Client: My target is a CYTH domain-containing protein from the Parcubacteria group: MIEKLVRGSEFVGEVKLDDVYYDTPDFVLMKQDKYLRRRNGQFEFKVSTELVINAPIAHYRELTSDGEIREELGLGRGDFEQTVKKAGYKPMVPIKTLRKKYKEGDFNIDIDSADFGHDVAEVELMVEKEEEVQEAVGRIKQFAFSKGFGGKSEEGIRGKVIEYLYRKNHAVYEEIVESWKRLEAAHLRSN

The starting binder is a nanobody: QVQLQESGGGLVQAGGSLRLSCAASGSFFRFNLMGWYRQAPGKQRELVAHSFSNGGTNYADSVKGRFTISRDNAKNTVYLQMNSLKPEDTAVYYCNALIYNSALGLYDYWGQGTQVTVSS

Co-folded model of the target and the binder:
């Protein structure tokens, strides 16, 4: 199945990702669909766009500078990792991934194999302007059609961190899902 | 279980109009995207129009100015108004809806399709 996706694509290389996701013991960030991770030593923070909690794939904002993350989380000055820990964010989910990277035209294809046994494929387009994002969704779907995917309803595949929790701490997974349902219900009422 | 049901297809003469509807049921989460694709015999399925939850739209070049997508979020329904129809618009039209949710993953839902036939 994954072999069909990269048929005719150029293999670009492999990378190892050493991810540790930080959160409070109650998972307050993930309950808001926010993700603080340390990837190969560098902190990154993914936040849903202000328009929708469950944005299309390309609508997460990624903050990669310590200054931006500090401002977003209201962290103090000083050593960044220490300020993260003092704010109550602890290393909660460790995931090591082997990422095989492919390219075909404007498309980048990543085939991830996580150490806990979850495989995920991601297809993305590089776009320069916001207006190109909406067109990119259609192009990604057309690319999938050309590889023999799509056109039939299929069960979704969880991302790596959520699948980890589904398997390793199912009670927390259910709390996160319930939190998202409450946020969705509150959003519908305010409209 | 999410289900998409199309309606409104049929036979129409060139220059005519049709309005397609697609009602979605069984989803607790809003769809990030609802849209229409079409497939003519012997051809690959192609995008016609997308409607994003934020109000944005995207159209294939071949239908711009002639087709209009709209959605009713309260009814989880998407519409495609097709005007100035041409024989080359003849195809099976499929409703598509997308949910991305970190807990559920990426769900790409498709309807069974409705036939649109435009006679010359």

Where do they meet?

Consultant: The binder's framework and CDR2 lie against the target helix carrying V137, K141 and F145. CDR1 meets another helix at target W180, K181 and E184, and CDR3 reaches target Y60 and the strand from E155 to R158. Numbering is sequential along each chain, without an antibody scheme. All structures and binding outcomes here are predictions, and none is a measurement.

Client: With that design as the template, what does F52K/L104F do?

Consultant: The variant is far less likely to bind, by the model, so the template stays. Binder F52 in CDR2 originally rests against target P56, Q134 and V137, while L104 in CDR3 only grazes the target strand. The variant has no reliable pose. Putting a charge on a partly hydrophobic patch may be costly, but the mutations cannot be judged separately.

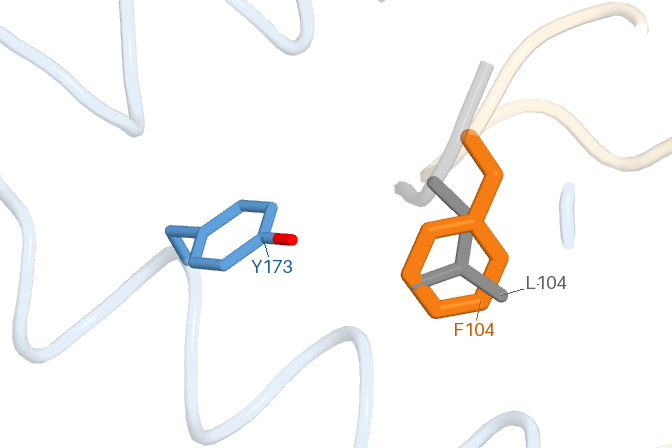
L104F is shown near target Y173, with the old side chain gray, the new one orange and target residues blue. In every panel, a dashed line is a polar contact in that particular model; the text goes by what most predictions agree on, which may be fewer bonds.

Client: What about L106F in CDR3?

Consultant: The model finds binding about as likely as before, and the leucine stays. It skims target I57, G156 and I157, and phenylalanine merely skims the latter two. The larger ring finds no firm packing, and binder L33 loses its contact with target V137.

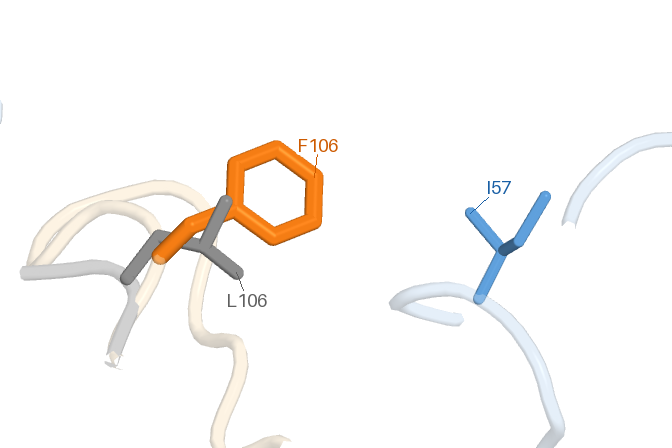
L106F is shown with target I57.

Client: How does H50R/G56K in CDR2 fare?

Consultant: Binding becomes much less likely in the model, and neither mutation is kept. In the template, binder H50 lies against target V137 and binder G56 brushes target Q134. No dependable pose emerges for the variant. Long, positive side chains may sit poorly near target V137 and K141, though either mutation could be responsible.

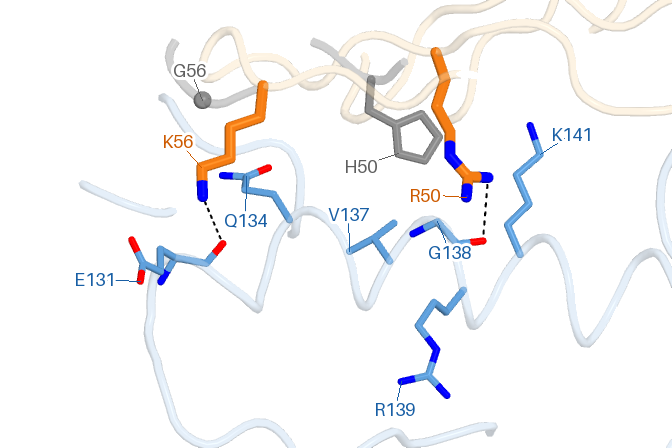
H50R/G56K is shown with target residues including Q134, V137 and K141.

Client: And F29N/S102R?

Consultant: The predicted chance of binding hardly moves, so the template holds. In CDR1, asparagine gives up the packing of binder F29 against target W180, K181 and E184, and neighbouring binder F28 and R30 lose contacts too. In CDR3, arginine trades serine's hydrogen bond to target Y60 for salt bridges with target D33 and E184, while binder L104 gains a backbone hydrogen bond to target I157. Gains and losses plausibly cancel.

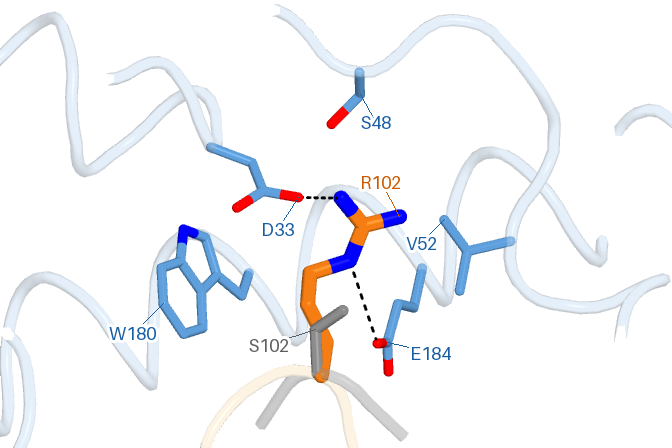
S102R is shown with target D33, W180 and E184, the old binder laid onto the new pose.

Client: What happens with L98I in CDR3?

Consultant: This variant is about equally likely to bind, by the model, and is set aside. Leucine scarcely reaches target K141, whereas isoleucine packs against it. Moving the branch of a similarly sized side chain apparently changes too little to matter.

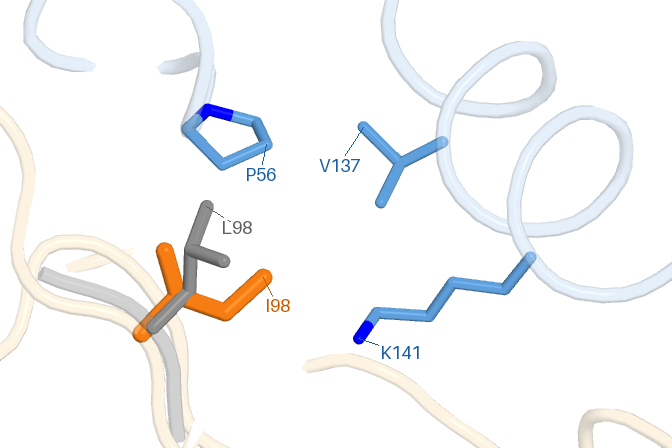
L98I is shown with target P56, V137 and K141.

Client: What comes of F28I/Y100W?

Consultant: Predicted binding is no more or less likely, and the template is unchanged. Binder position 28 in CDR1 contacts target K181 with either side chain. In CDR3, tryptophan exchanges tyrosine's contact with target Y60 for target P56 and I57, while binder R30 leaves target L188. The packing seems to be relocated without net benefit.

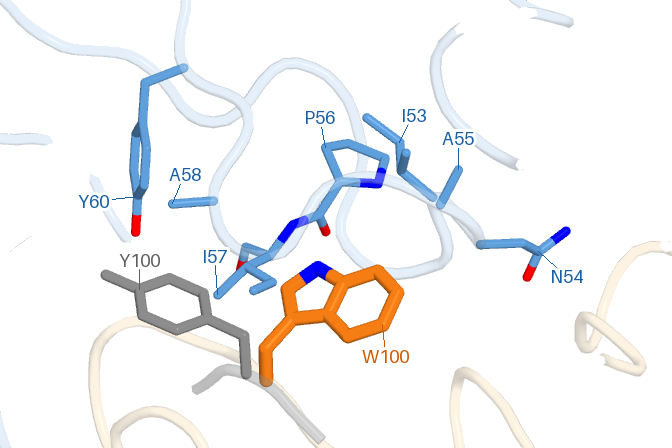
Y100W is shown with target residues including P56, I57 and Y60.

Client: And F28N alone?

Consultant: The model rates it about as likely to bind as the template, which stays. Asparagine still lies against target K181, and binder Q44 gains a hydrogen bond to target Q142. Since a small polar residue serves equally well, this position seems not to need an aromatic ring.

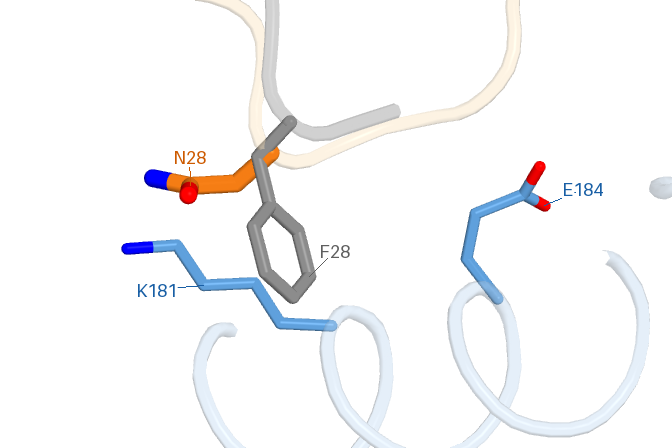
F28N is shown with target K181 and E184.

Client: What does G56I do?

Consultant: It leaves the modelled likelihood of binding essentially level and is not adopted. Isoleucine packs against target Q134, which glycine hardly reaches, and binder A103 picks up target Y35. There is evidently room for a side chain here, but added contact does not automatically help.

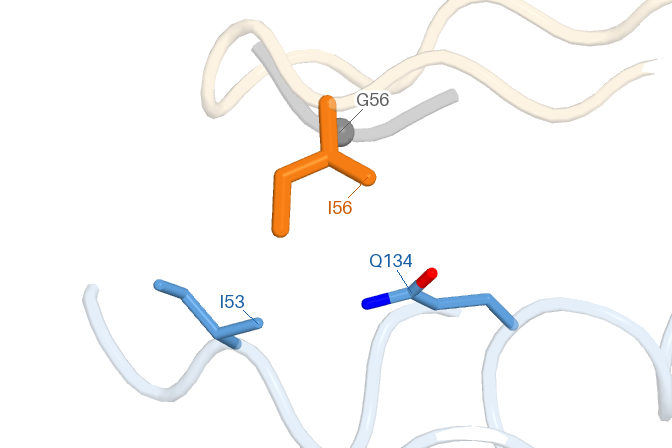
G56I is shown with target I53 and Q134.

Client: How about N101R in CDR3?

Consultant: This variant is more likely to bind, by the model, and becomes the template. Asparagine only brushes target W180, whereas arginine forms a salt bridge with target E184. Its length and positive charge suit that acidic residue, which probably explains the gain. Elsewhere, binder N32 gains a hydrogen bond to the backbone of target V52, and binder L33 loses target V137.

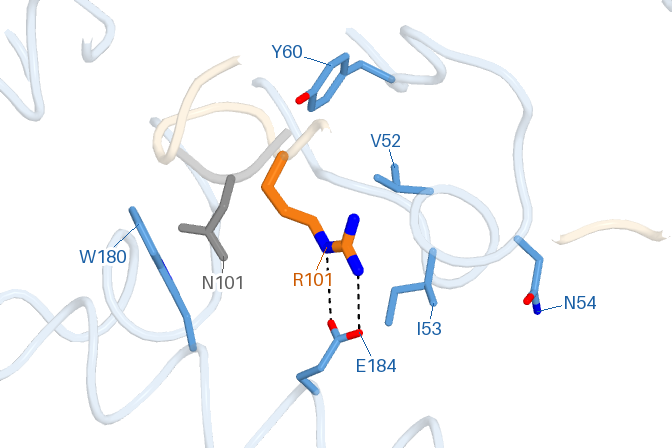
N101R is shown with target residues including N54, W180 and E184.

Client: What does Y100Q do on that template?

Consultant: By the model, the odds of binding stay much the same, so tyrosine remains. It packs against target Y60 and hydrogen-bonds to it, while glutamine only grazes target P56, I57 and A58. Losing those interactions costs little, suggesting that tyrosine contributes less than its contacts imply.

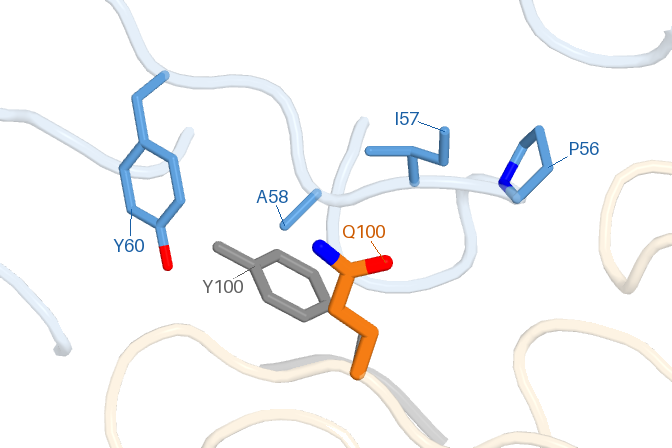
Y100Q is shown with target P56, I57, A58 and Y60.

Client: And N32D/L98F?

Consultant: The pair makes binding more likely in the model, and both are carried forward. In CDR1, aspartate drops the hydrogen bond to target V52 and barely reaches target Q134. Binder L98, which contacts target I57 in this template, becomes a phenylalanine lying on target V137 and K141. A broad ring suits valine and the hydrocarbon stem of lysine.

The pose also shifts. Binder L33 meets target K141, and binder Y37 and L47 engage target Q142, while binder H50 and F52 leave target V137. Either mutation, or both, could drive the improvement.

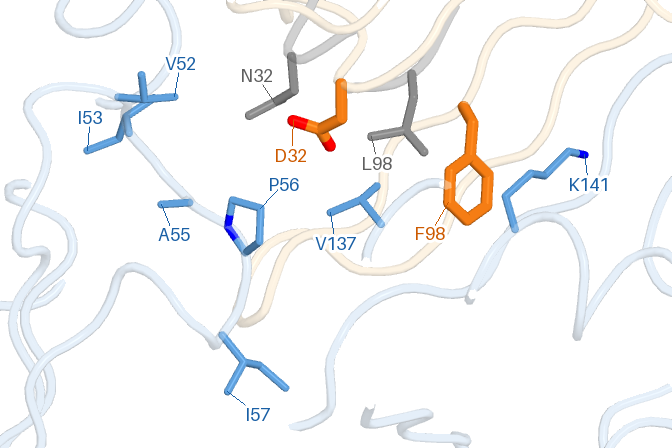
N32D/L98F is shown with target residues including V52, I57, V137 and K141.

Client: What is the result of L106M?

Consultant: Binding is more likely, by the model, making this the new template. In the shifted pose, both leucine and methionine contact target F149 and share a backbone hydrogen bond with target I157. The differences lie nearby: binder Y100, Y107 and D108 gain packing against target V123, R158 and G150 respectively, while binder W110 loses target G151. Flexible, unbranched methionine may let CDR3 settle better, though its own contacts do not explain the gain.

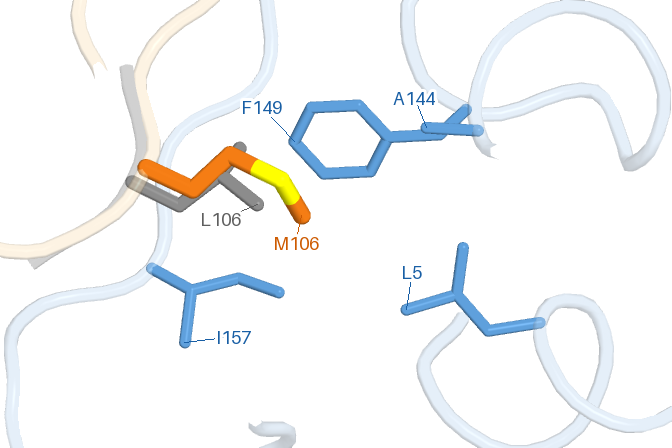
L106M is shown with target L5, A144, F149 and I157.

Client: Where does F28G/Y100L lead?

Consultant: To a variant the model considers more likely to bind, which takes over as the template. Glycine gives up most of the contact with target K181. Binder Y100 packs against target I57, V123 and I140 and bonds to the V123 backbone, whereas leucine sits against target V137 and I140, a good aliphatic match. Binder R101 gains a hydrogen bond to the backbone of target I53, and binder S102 bonds to target Y60 and the A55 backbone. Leucine may help seat the loop, but its effect is not isolated from glycine's.

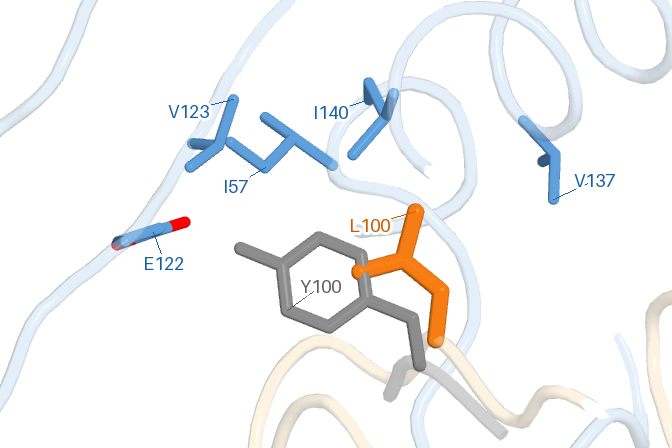
Y100L is shown with target residues including I57, V123, V137 and I140.

Client: What about F98I/D108H in CDR3?

Consultant: The model makes this variant far less likely to bind, and it is dropped. In the template, binder F98 covers target V137 and K141, while binder D108 forms a salt bridge with that lysine and a backbone hydrogen bond with target E155. The variant adopts a different pose, with isoleucine at target K181 and histidine at target N54 and E184. Removing both the ring and the negative charge around target K141 probably undoes an anchor, though the share of each is unknown.

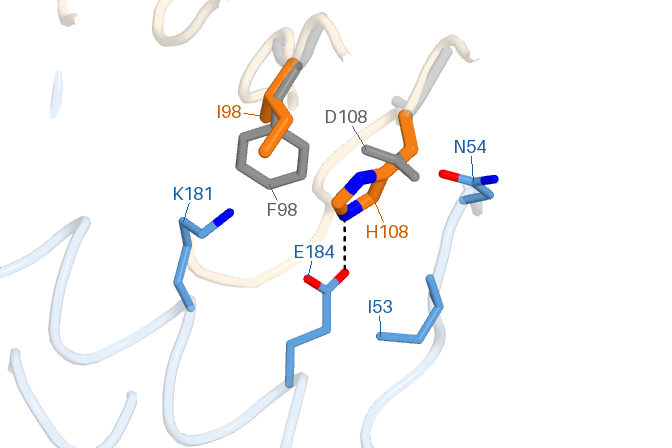
F98I/D108H is shown with target I53, N54, K181 and E184, the old binder laid onto the new pose.

Client: How does S102Y fare?

Consultant: Predicted binding becomes much less likely, so serine stays. Binder S102 hydrogen-bonds to target Y60 and to the backbone of target N54 and A55. With tyrosine, the binder cannot be placed confidently. A rigid ring probably cannot reproduce those short-range bonds. Size alone may not be the reason, since arginine is tolerated here alongside F29N in the starting design.

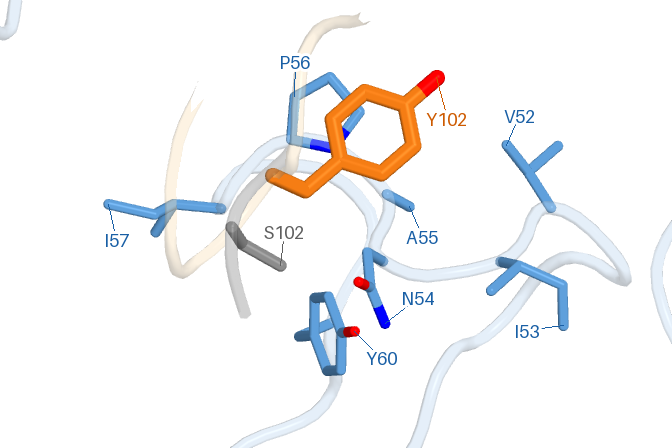
S102Y is shown with target residues including N54, A55 and Y60, the variant laid onto the earlier design's pose.

Client: And A103F, next door?

Consultant: Its modelled chance of binding is about the same, and alanine is retained. Alanine contacts target Y35 and W180 and makes a backbone hydrogen bond with target G159. Phenylalanine keeps target Y35 and reaches N54, I57 and Y60, but gives up the other interactions, and binder S102 loses its bond to target Y60. It looks like an even trade.

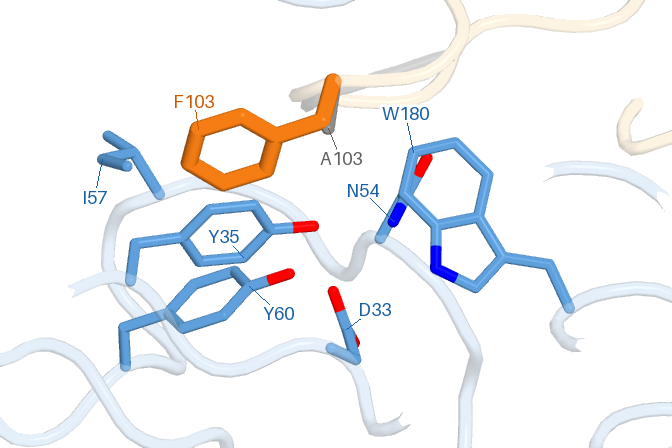
A103F is shown with target residues including Y35, N54, Y60 and W180.

Client: What does G28R/S53G do?

Consultant: It leaves the binder far less likely to bind, by the model, and the template stands. Binder G28 hardly meets target K181, while arginine forms a salt bridge with target E174 and contacts V177. Binder position 53 in CDR2 only grazes target Q134 either way. Binder F29 loses target E184 as binder R30 gains target L188. These contacts do not explain so large a drop; a displaced CDR1 or a looser CDR2 is possible.

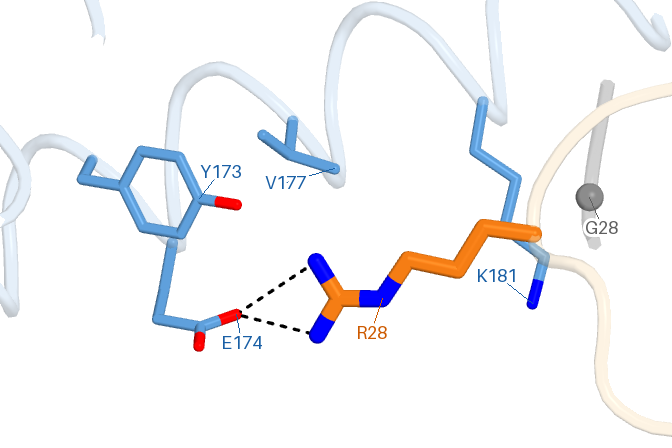
G28R is shown with target Y173, E174, V177 and K181.

Client: Which design is best overall?

Consultant: The one carrying F28G/N32D/L98F/Y100L/N101R/L106M. By the model, it is far more likely to bind than the starting nanobody, and its interface is confidently predicted.

Its sequence is: QVQLQESGGGLVQAGGSLRLSCAASGSGFRFDLMGWYRQAPGKQRELVAHSFSNGGTNYADSVKGRFTISRDNAKNTVYLQMNSLKPEDTAVYYCNAFILRSALGMYDYWGQGTQVTVSS

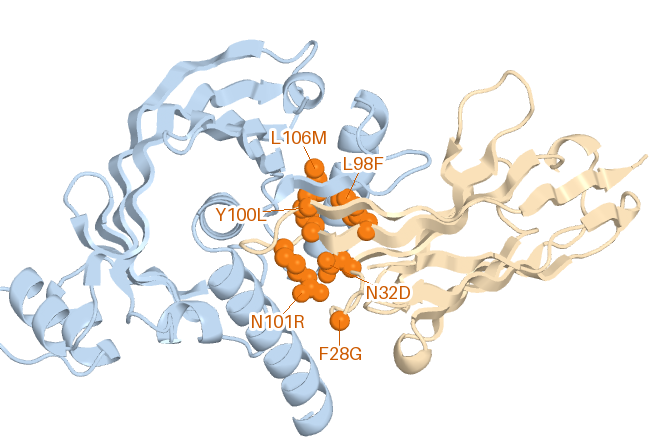
The whole final complex is shown with the target pale blue, the binder pale orange and side chains that differ from the start as orange spheres.

Client: So what does this target want from a binder?

Consultant: The predictions favor an interface led by CDR3, with hydrophobic side chains along the target helix from V137 to F145. Binder F98 supplies a ring against target V137 and K141, binder L100 an aliphatic group against target V137 and I140, and binder M106 a flexible chain beside target A144 and F149. Of these, only methionine's benefit is seen in isolation. Framework Y37, R45 and W110 surround target F145, and CDR1's F29 rests on the helix around target W180.

They also favor matched charges, with binder R101 facing target E184 and binder D108 facing target K141. A small hydrogen-bonding serine suits binder position 102, and the CDR3 backbone pairs with target E155, I157 and G159.

The predictions argue against tyrosine at binder 102, against removing binder F98 and D108 together, and against the pairs F52K/L104F, H50R/G56K and G28R/S53G, each of which adds positive charge and alters CDR2. Extra hydrophobic bulk at binder 56 or 103 brings no predicted gain, so judge each new contact together with what it displaces.